# Designing a minibinder for a Clostridium outer surface protein

A phenylalanine sits on one strand of our target, an outer surface protein from Clostridium, and both strands of a 90-residue starting minibinder rest side chains on it. Every structure and outcome below is a model's prediction, untested at the bench.

Target sequence: MKIIADISPKGFEYLGIKDMDLNKIKDIGIDVLRLDFGFTEEKIAEFTNNNMGIKIELNASTITKDFFNKLDKYNVNYKNIQACHNYYPRKDTGISESLFLKKNSMLKEIEVEISAFVPSLVGKRGPIYEGLPTIEKHRFMKPYLSAKHLFAMGVDNVFLRCNAI

Starting binder: MIKLFFFFNDIEFFKAFNKKDGRPKLYIYLSFRDPDDPSPSDEFREAIEFLAEFLGIDPEDLEALIEKARSKGGSSAFILAEFVKFLKKA

The predicted pose of the binder on its target:
């Protein structure tokens, strides 16, 4: 079992965690800290060098070459980074295969583990029941075929949403 | 109602499949993306029911655990820590 927490800078304030102290994150028992939005490249690099055994997860769908150019100016522990793509609940909002491969290419250069989502329709998230894929063309594809395609494109982990018995 | 919802917005459960390992792992994402919306999602309630059935316990026992942690005067971080300890015993 892995516990991943997507905690914004405001989320640290909500939890009462002063100075974004990762000792508090470790004491909670969180295994991975996802940094989606609102952190400086300097702060991200600092987080990668934590001594708490907390892995850092970047948003694979939104990273850019400019982000990595800025990040590379700091002392980054790339071995402590993983990346996970978004999923896209609304039809025609998923990313293209070409964009997906472009994002993955940047992550492969730093040897970061990559995760992505297959379509699933679990729970009653109205009004849009259109799967939860990363790649738009996977939206109405059988999940196992989407998974095979993701693995063939060099993805390391494939996620299927499950919150029903 | 589970009062745990007041310190995170969403909880999501994923089966993670690795190309080198045929057994799926359970990944649990806790999200604090909108601290101005303290209300639990329908997905969170379903996830709690799923977890309780997976553990072979009554959902009310999970609620009692959360209330016990809160009654000790615990901060949001302390209550979350008790919940995470409970998840990891699964």
């Amino acid at each position: 079992m892995k516990i991943i927490a997507d905690i914004s800078p405001k989320g640290f304030e909500y939890l009462g965690i002063k100075d974004m102290d990762l000792n508090k994150i470790k004491d909670i028992g969180i295994d991975v800290l996802r940094l989606d939005f609102g952190f400086t490249e300097e702060k991200i690099a600092e987080f990668t060098n934590n001594n708490m055994g907390i892995k850092i997860e970047l948003n694979a769908s939104t990273i850019t070459k400019d982000f990595f150019n800025k990040l590379d100016k700091y002392n980054v522990n790339y071995k402590n980074i993983q990346a996970c793509h978004n999923y896209y609940p609304r039809k025609d909002t998923g990313i293209s295969e070409s964009l997906f491969l472009k994002k993955n290419s940047m992550l492969k250069e730093i040897e970061v583990e990559i995760s992505a989502f297959v379509p699933s329709l679990v729970g009653k998230r109205g009004p849009i029941y259109e799967g939860l894929p990363t790649i738009e063309k996977h939206r109405f594809m059988k999940p196992y075929l989407s998974a095979k395609h993701l693995f063939a494109m060099g993805v390391d982990n494939v996620f299927l949403r499950c919150n029903a018995i | 109602m589970i009062k745990l919802f007041f310190f995170f917005n969403d909880i999501e459960f994923f089966k993670a499949f690795n190309k080198k390992d045929g057994r799926p792992k359970l990944y649990i994402y806790l999200s604090f993306r909108d601290p101005d919306d303290p209300s639990p999602s329908d997905e969170f309630r379903e996830a709690i029911e799923f977890l309780a059935e997976f553990l072979g316990i009554d959902p009310e026992d999970l609620e009692a655990l959360i209330e016990k942690a809160r009654s000790k005067g615990g901060s949001s971080a302390f209550i979350l820590a008790e919940f995470v300890k409970f998840l990891k015993k699964a």

Each round makes swaps in the reference, meaning the best binder so far.

## Round 1

Is p.Leu30Asn with p.Ser76Met harmful or helpful?

Result: Very harmful, the prediction suggests. Binder Leu30 pairs its backbone with target Ile4 and Asp6 and leans on Ile3, while helical Ser76 touches target Leu15. The variant cannot be placed reliably, perhaps because asparagine suits a greasy contact poorly or methionine needs more room.

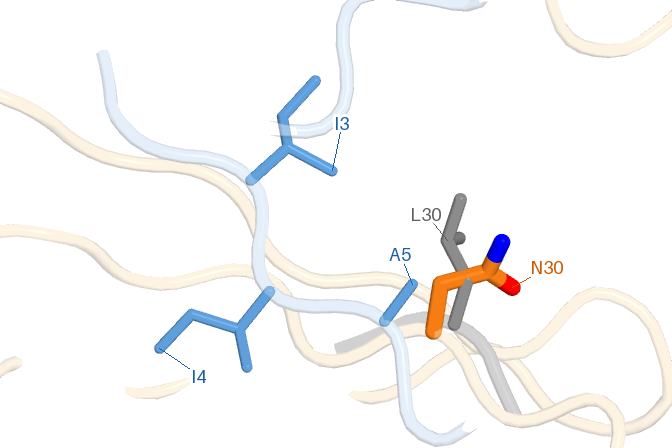
Binder p.Leu30Asn, old side chain gray and new orange, with target Ile3, Ile4 and Ala5 in blue. Only one of the repeated predictions is pictured each time, with dashes for its possible hydrogen bonds; the description keeps to bonds found in a majority of the models.

## Round 2

Claim: the variant with p.Phe32Gly and p.Leu80Phe and the reference are predicted to bind about equally. True or false?

Result: False; the variant is predicted to bind worse. Phe32, on the binder's second strand, covers target Ile7 and Leu15, and helical Leu80 meets target Leu15 and Ile28. No dependable pose emerges, so a ring added on the helix seemingly cannot replace one removed from the strand.

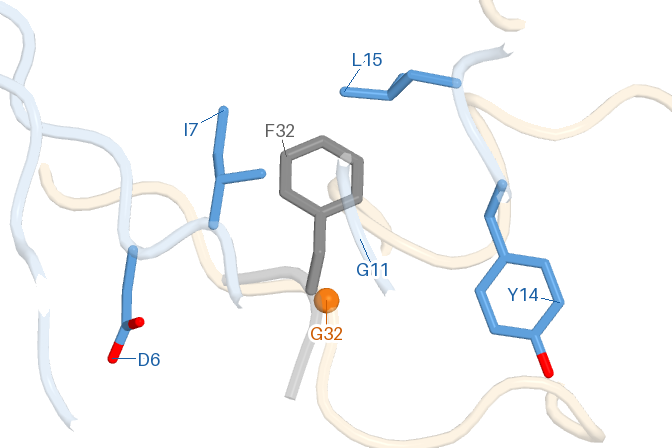
Binder p.Phe32Gly beside target Asp6, Ile7 and Leu15.

## Round 3

Before we order p.Glu12Leu, p.Leu30Ile and p.Val84Tyr together, do they hurt predicted binding?

Result: Yes, predicted binding suffers badly. Binder Glu12 hydrogen-bonds to target Tyr87 and forms a salt bridge with Arg125; a leucine side chain can do neither. The other swaps could disturb packing against target Ile3 and Ile28, but the variant's position is too uncertain to tell.

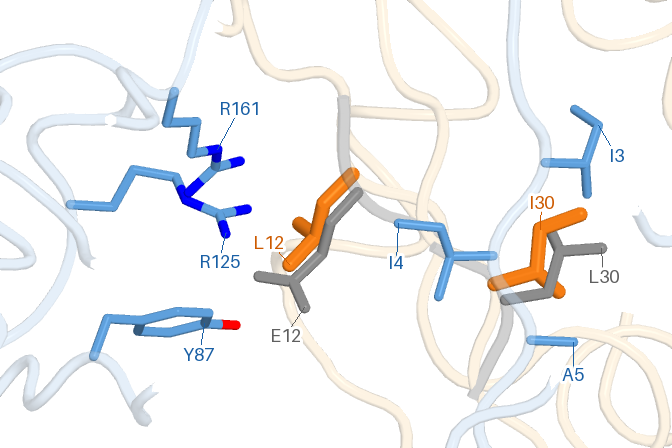
Binder p.Leu30Ile and p.Glu12Leu with target Ile3, Tyr87 and Arg125.

## Round 4

Is the variant with p.Leu30Asn and p.Ala77Leu expected to bind less well than the reference?

Result: Yes, far less well in the model. Binder Ala77 only grazes target Leu15 and Ile28, and the variant finds no convincing fit. A third large loss involving binder Leu30 suggests that its contact with target Ile3 matters, although other swaps accompany it each time.

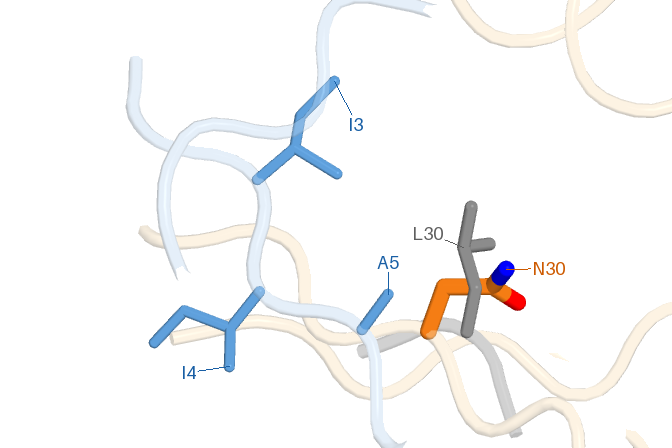
Binder p.Leu30Asn against target Ile3, Ile4 and Ala5.

## Round 5

Does combining p.Phe7Leu, p.Glu43Ala and p.Leu87Tyr enhance computed affinity?

Result: No, computed affinity is diminished. On the binder's helices, Phe7 bonds through its backbone to target Tyr14, Glu43 pairs with target Arg125, and Leu87 brushes target Met1 and Ile3. Losing the salt bridge may contribute, though no trustworthy pose confirms it.

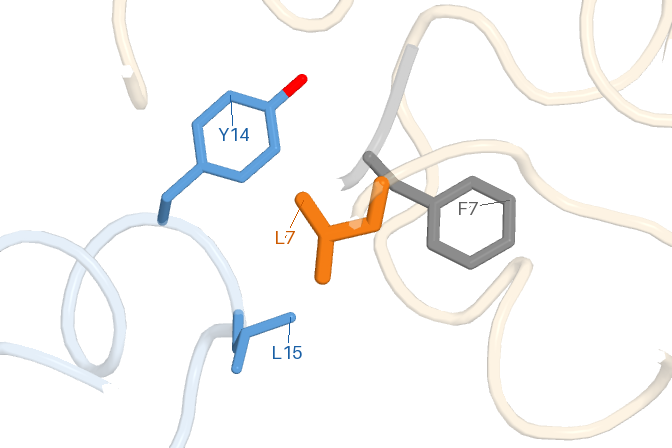
Binder p.Phe7Leu near target Tyr14 and Leu15.

## Round 6

Is p.Phe8Glu with p.Glu53Met harmful or helpful?

Result: Harmful, according to the model. Neither binder position, Phe8 in a loop or Glu53 in a helix, touches the target consistently, and the variant's placement is uncertain. The contacts do not explain this loss, and the starting design remains the reference.

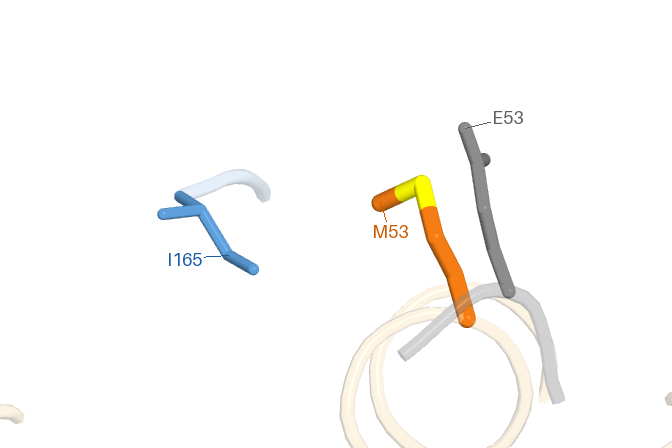
Binder p.Glu53Met with target Ile165.

## Round 7

Claim: p.Lys15Arg, p.Tyr29Arg and p.Glu46Arg together leave predicted binding about the same. True or false?

Result: False; the variant is predicted to bind better and becomes the reference. Binder Arg15 keeps its strand pairing with target Leu160 and adds a hydrogen bond to the Ile165 backbone. Binder Arg29 still touches target Ile4 but trades Glu57 and Phe159 for Asp6 and the like-charged Arg34. Binder Arg46 makes no lasting contact, and Glu12 loses its bridge to target Arg125. These mixed changes offer no clear cause for the gain.

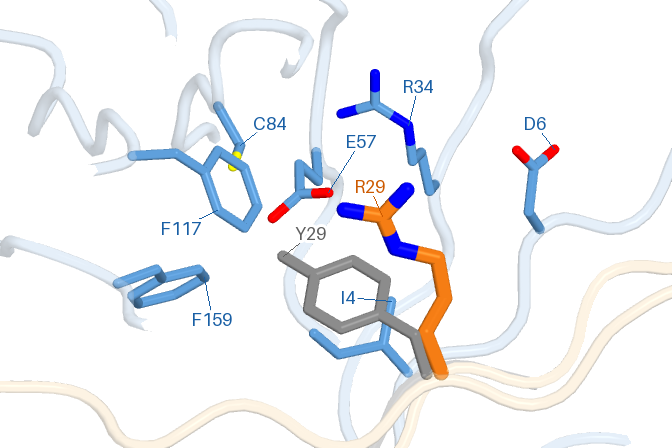
Binder p.Tyr29Arg among target Ile4, Asp6, Arg34, Glu57 and Phe159.

## Round 8

Before p.Arg15Glu and p.Phe50Asp go on the order sheet, do they hurt predicted binding?

Result: No, they are actually predicted to help, and both carry forward. Binder Glu15 drops the bond to target Ile165 but keeps its backbone pairing. On the binder's second helix, Phe50 lies against target Asn163 and Ala164, whereas Asp50 forms a salt bridge with target Arg125. That charge pair plausibly contributes.

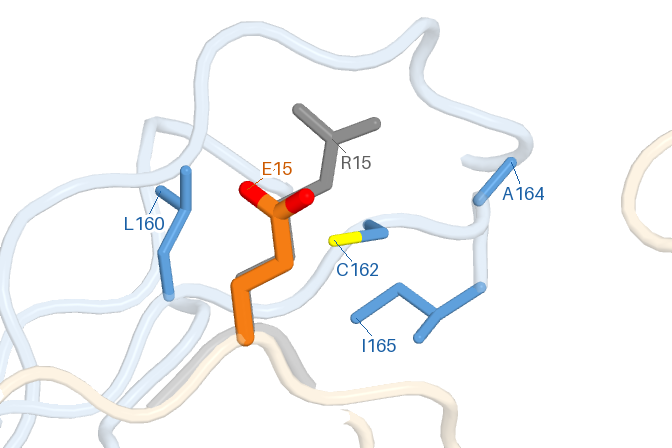
Binder p.Arg15Glu beside target Leu160, Cys162 and Ile165.

## Round 9

Is the variant with p.Ile11Trp, p.Glu12Thr and p.Arg46Met expected to bind less well?

Result: Yes, it is expected to bind far less well. Binder Ile11 bonds through its backbone to target Asn163, Glu12 engages target Tyr87 and Arg161, and Arg46 abuts target Arg125. The variant has no reliable pose; tryptophan's bulk or threonine's short reach may outweigh any relief from separating like charges.

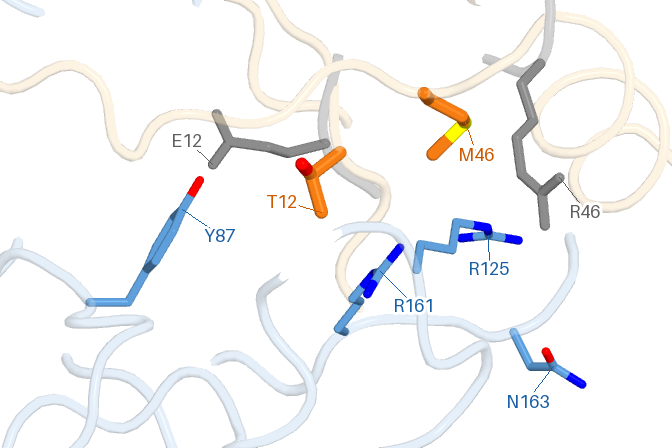
Binder p.Glu12Thr and p.Arg46Met with target Tyr87, Arg125 and Arg161.

## Round 10

Does p.Lys19Pro with p.Tyr27Lys enhance modelled affinity over the reference?

Result: No, modelled affinity falls. Binder position 19 still touches target Phe151, while position 27 keeps target Ile4 and exchanges Lys2 for Phe159. Proline may constrain the loop, and lysine may be a poor neighbour for the target's positive Lys2.

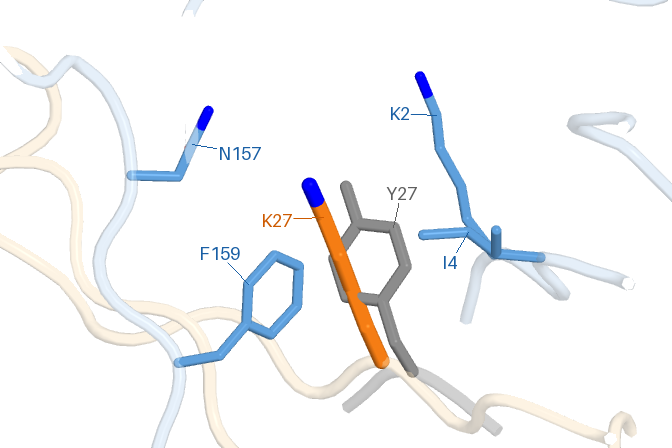
Binder p.Tyr27Lys near target Lys2, Ile4 and Phe159.

## Round 11

Are p.Phe13Asn, p.Tyr27Asn and p.Arg29His together harmful or helpful?

Result: Harmful, by prediction. Binder Asn13 keeps the backbone bond to target Cys162 but loses the ring's packing on Cys162 and Asn163. Binder Asn27 leaves target Lys2 for Phe159, and His29 leaves target Arg34. Smaller polar side chains probably cover this surface less well.

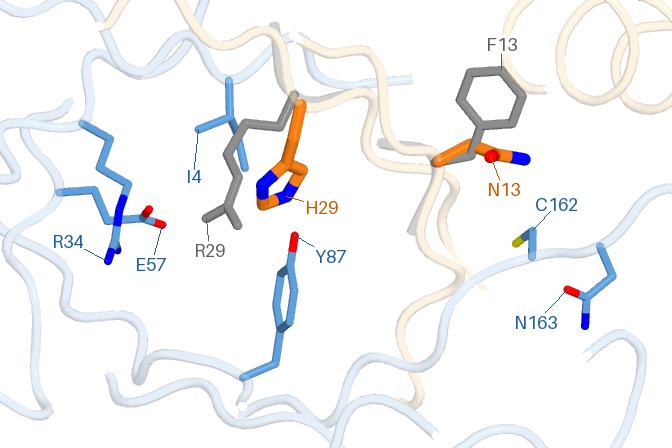
Binder p.Arg29His and p.Phe13Asn with target Ile4, Arg34, Cys162 and Asn163.

## Round 12

Claim: the variant with p.Lys19Arg and p.Pro35Ser matches the reference in predicted binding. True or false?

Result: False; predicted binding is worse. In the binder's loops, Arg19 adds contacts with target Gly154 and Asp156, but Ser35 only skims target Tyr14, where proline rests. Binder Ser76 also leaves target Leu15. The lost packing may outweigh the additions.

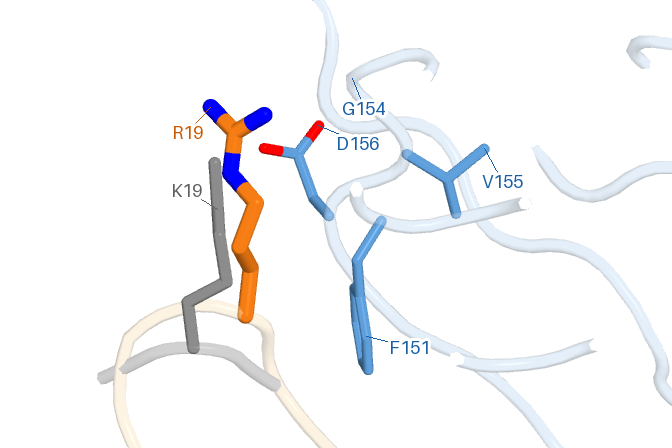
Binder p.Lys19Arg beside target Phe151, Gly154 and Asp156.

## Round 13

Before we order p.Phe17Glu with p.Phe32Gln, does the pair hurt predicted binding?

Result: Yes, predicted binding suffers greatly. Binder Glu17 retains the backbone bond to target Val158. Binder Gln32, however, loses both the packing against target Ile7 and Leu15 and the backbone bonds to Asp6 and Ser8. The ring may anchor this end of the strand, which also fits round 2.

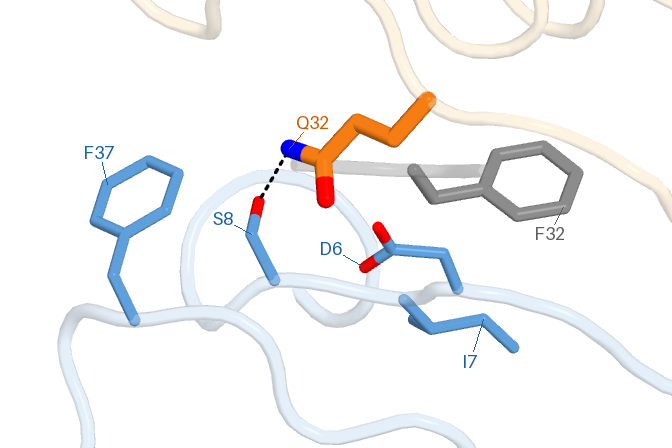
Binder p.Phe32Gln near target Asp6, Ile7, Ser8 and Phe37, with the old binder laid onto the new pose.

## Round 14

Is the variant with p.Phe17Ile and p.Ile28Asn expected to bind less well?

Result: Yes, far less well, as computed. Binder Phe17 pairs with target Val158 through its backbone, while Ile28 pairs with target Lys2 and Ile4 and nestles against Met1 and Ile3. The variant cannot be positioned with confidence; a polar amide on that nonpolar patch is a plausible cause.

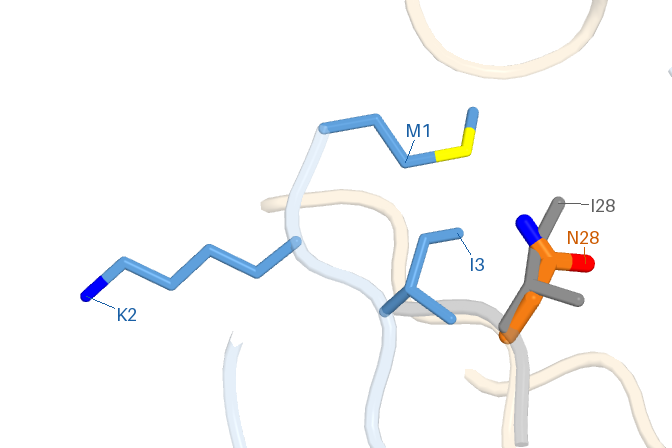
Binder p.Ile28Asn against target Met1, Lys2 and Ile3.

## Round 15

Do p.Glu12Asn, p.Phe13Leu and p.Arg33Gly together enhance predicted affinity?

Result: No, predicted affinity is diminished. Binder Asn12 hydrogen-bonds to target Tyr87 and Arg161, and Leu13 holds onto target Cys162. Binder Gly33 gives up arginine's salt bridges with target Asp6 and Asp36 and its contact with Phe37, which may be the main cost.

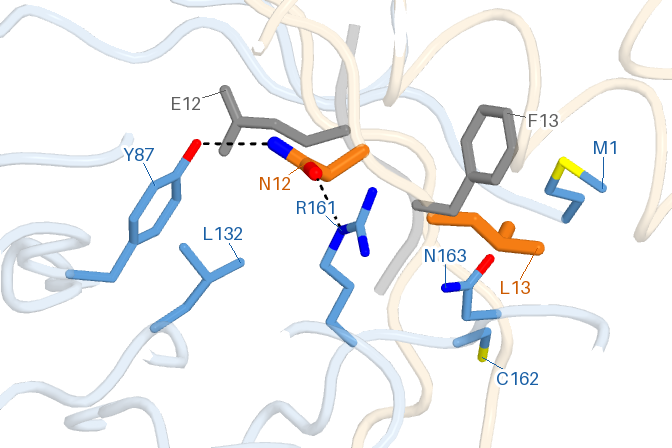
Binder p.Phe13Leu and p.Glu12Asn with target Tyr87, Arg161 and Cys162.

## Round 16

Is p.Phe13Leu with p.Ile28Leu harmful or helpful?

Result: Very helpful, the model predicts, and both swaps are kept. Binder Leu13 stays on target Cys162 and replaces packing on Asn163 with a backbone hydrogen bond. Binder Leu28 preserves isoleucine's contacts, while nearby Leu30 regains target Ile3 and Phe32 reaches target Ala5. The strands may seat better, though these modest changes do not fully explain so large a gain, and neither swap can claim it alone.

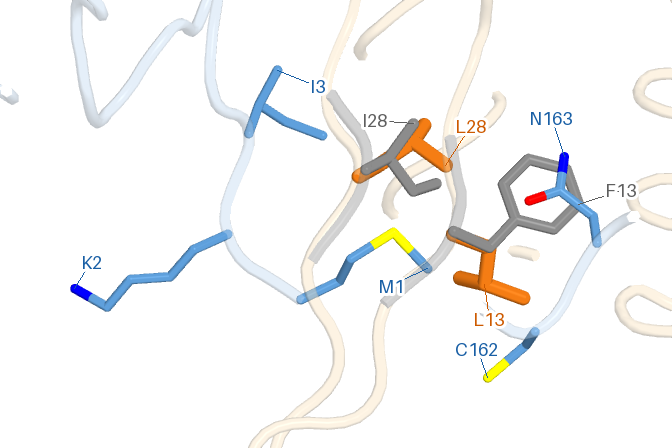
Binder p.Ile28Leu and p.Phe13Leu with target Met1, Ile3, Cys162 and Asn163.

## The final design

The round 16 variant is the best overall, with a confidently modelled interface and far better predicted binding than the start. It carries p.Phe13Leu, p.Lys15Glu, p.Ile28Leu, p.Tyr29Arg, p.Glu46Arg and p.Phe50Asp.

Final binder: MIKLFFFFNDIELFEAFNKKDGRPKLYLRLSFRDPDDPSPSDEFRRAIEDLAEFLGIDPEDLEALIEKARSKGGSSAFILAEFVKFLKKA

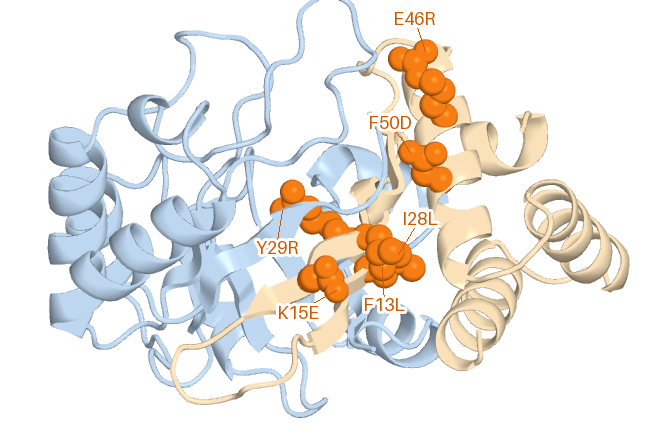
The final complex, target pale blue and binder pale orange, with side chains that differ from the start as orange spheres.

## What this target wants

The predictions favor two binder strands that pair with the target's backbone: positions 13, 15 and 17 along target Cys162, Leu160 and Val158, and positions 26 to 32 along target Lys2, Ile4 and Asp6. They favor nonpolar side chains alongside, with leucines at 28 and 30 over target Ile3, Phe32 against target Ile7 and Leu15, and Leu13 on target Cys162. Binder Phe14, never varied, covers target Phe159 and its neighbours.

Around this core, they favor complementary charges: Glu12 near target Tyr87 and Arg161, Asp50 facing target Arg125, and Arg33, which meets target aspartates in earlier poses though not the final one. Binder position 15 appears to accept either charge.

They disfavor asparagine at binder positions 28 and 30, isoleucine at 30, and replacing Glu12, Tyr27 or Phe32. Because every swap arrives with others, each of these preferences remains an inference.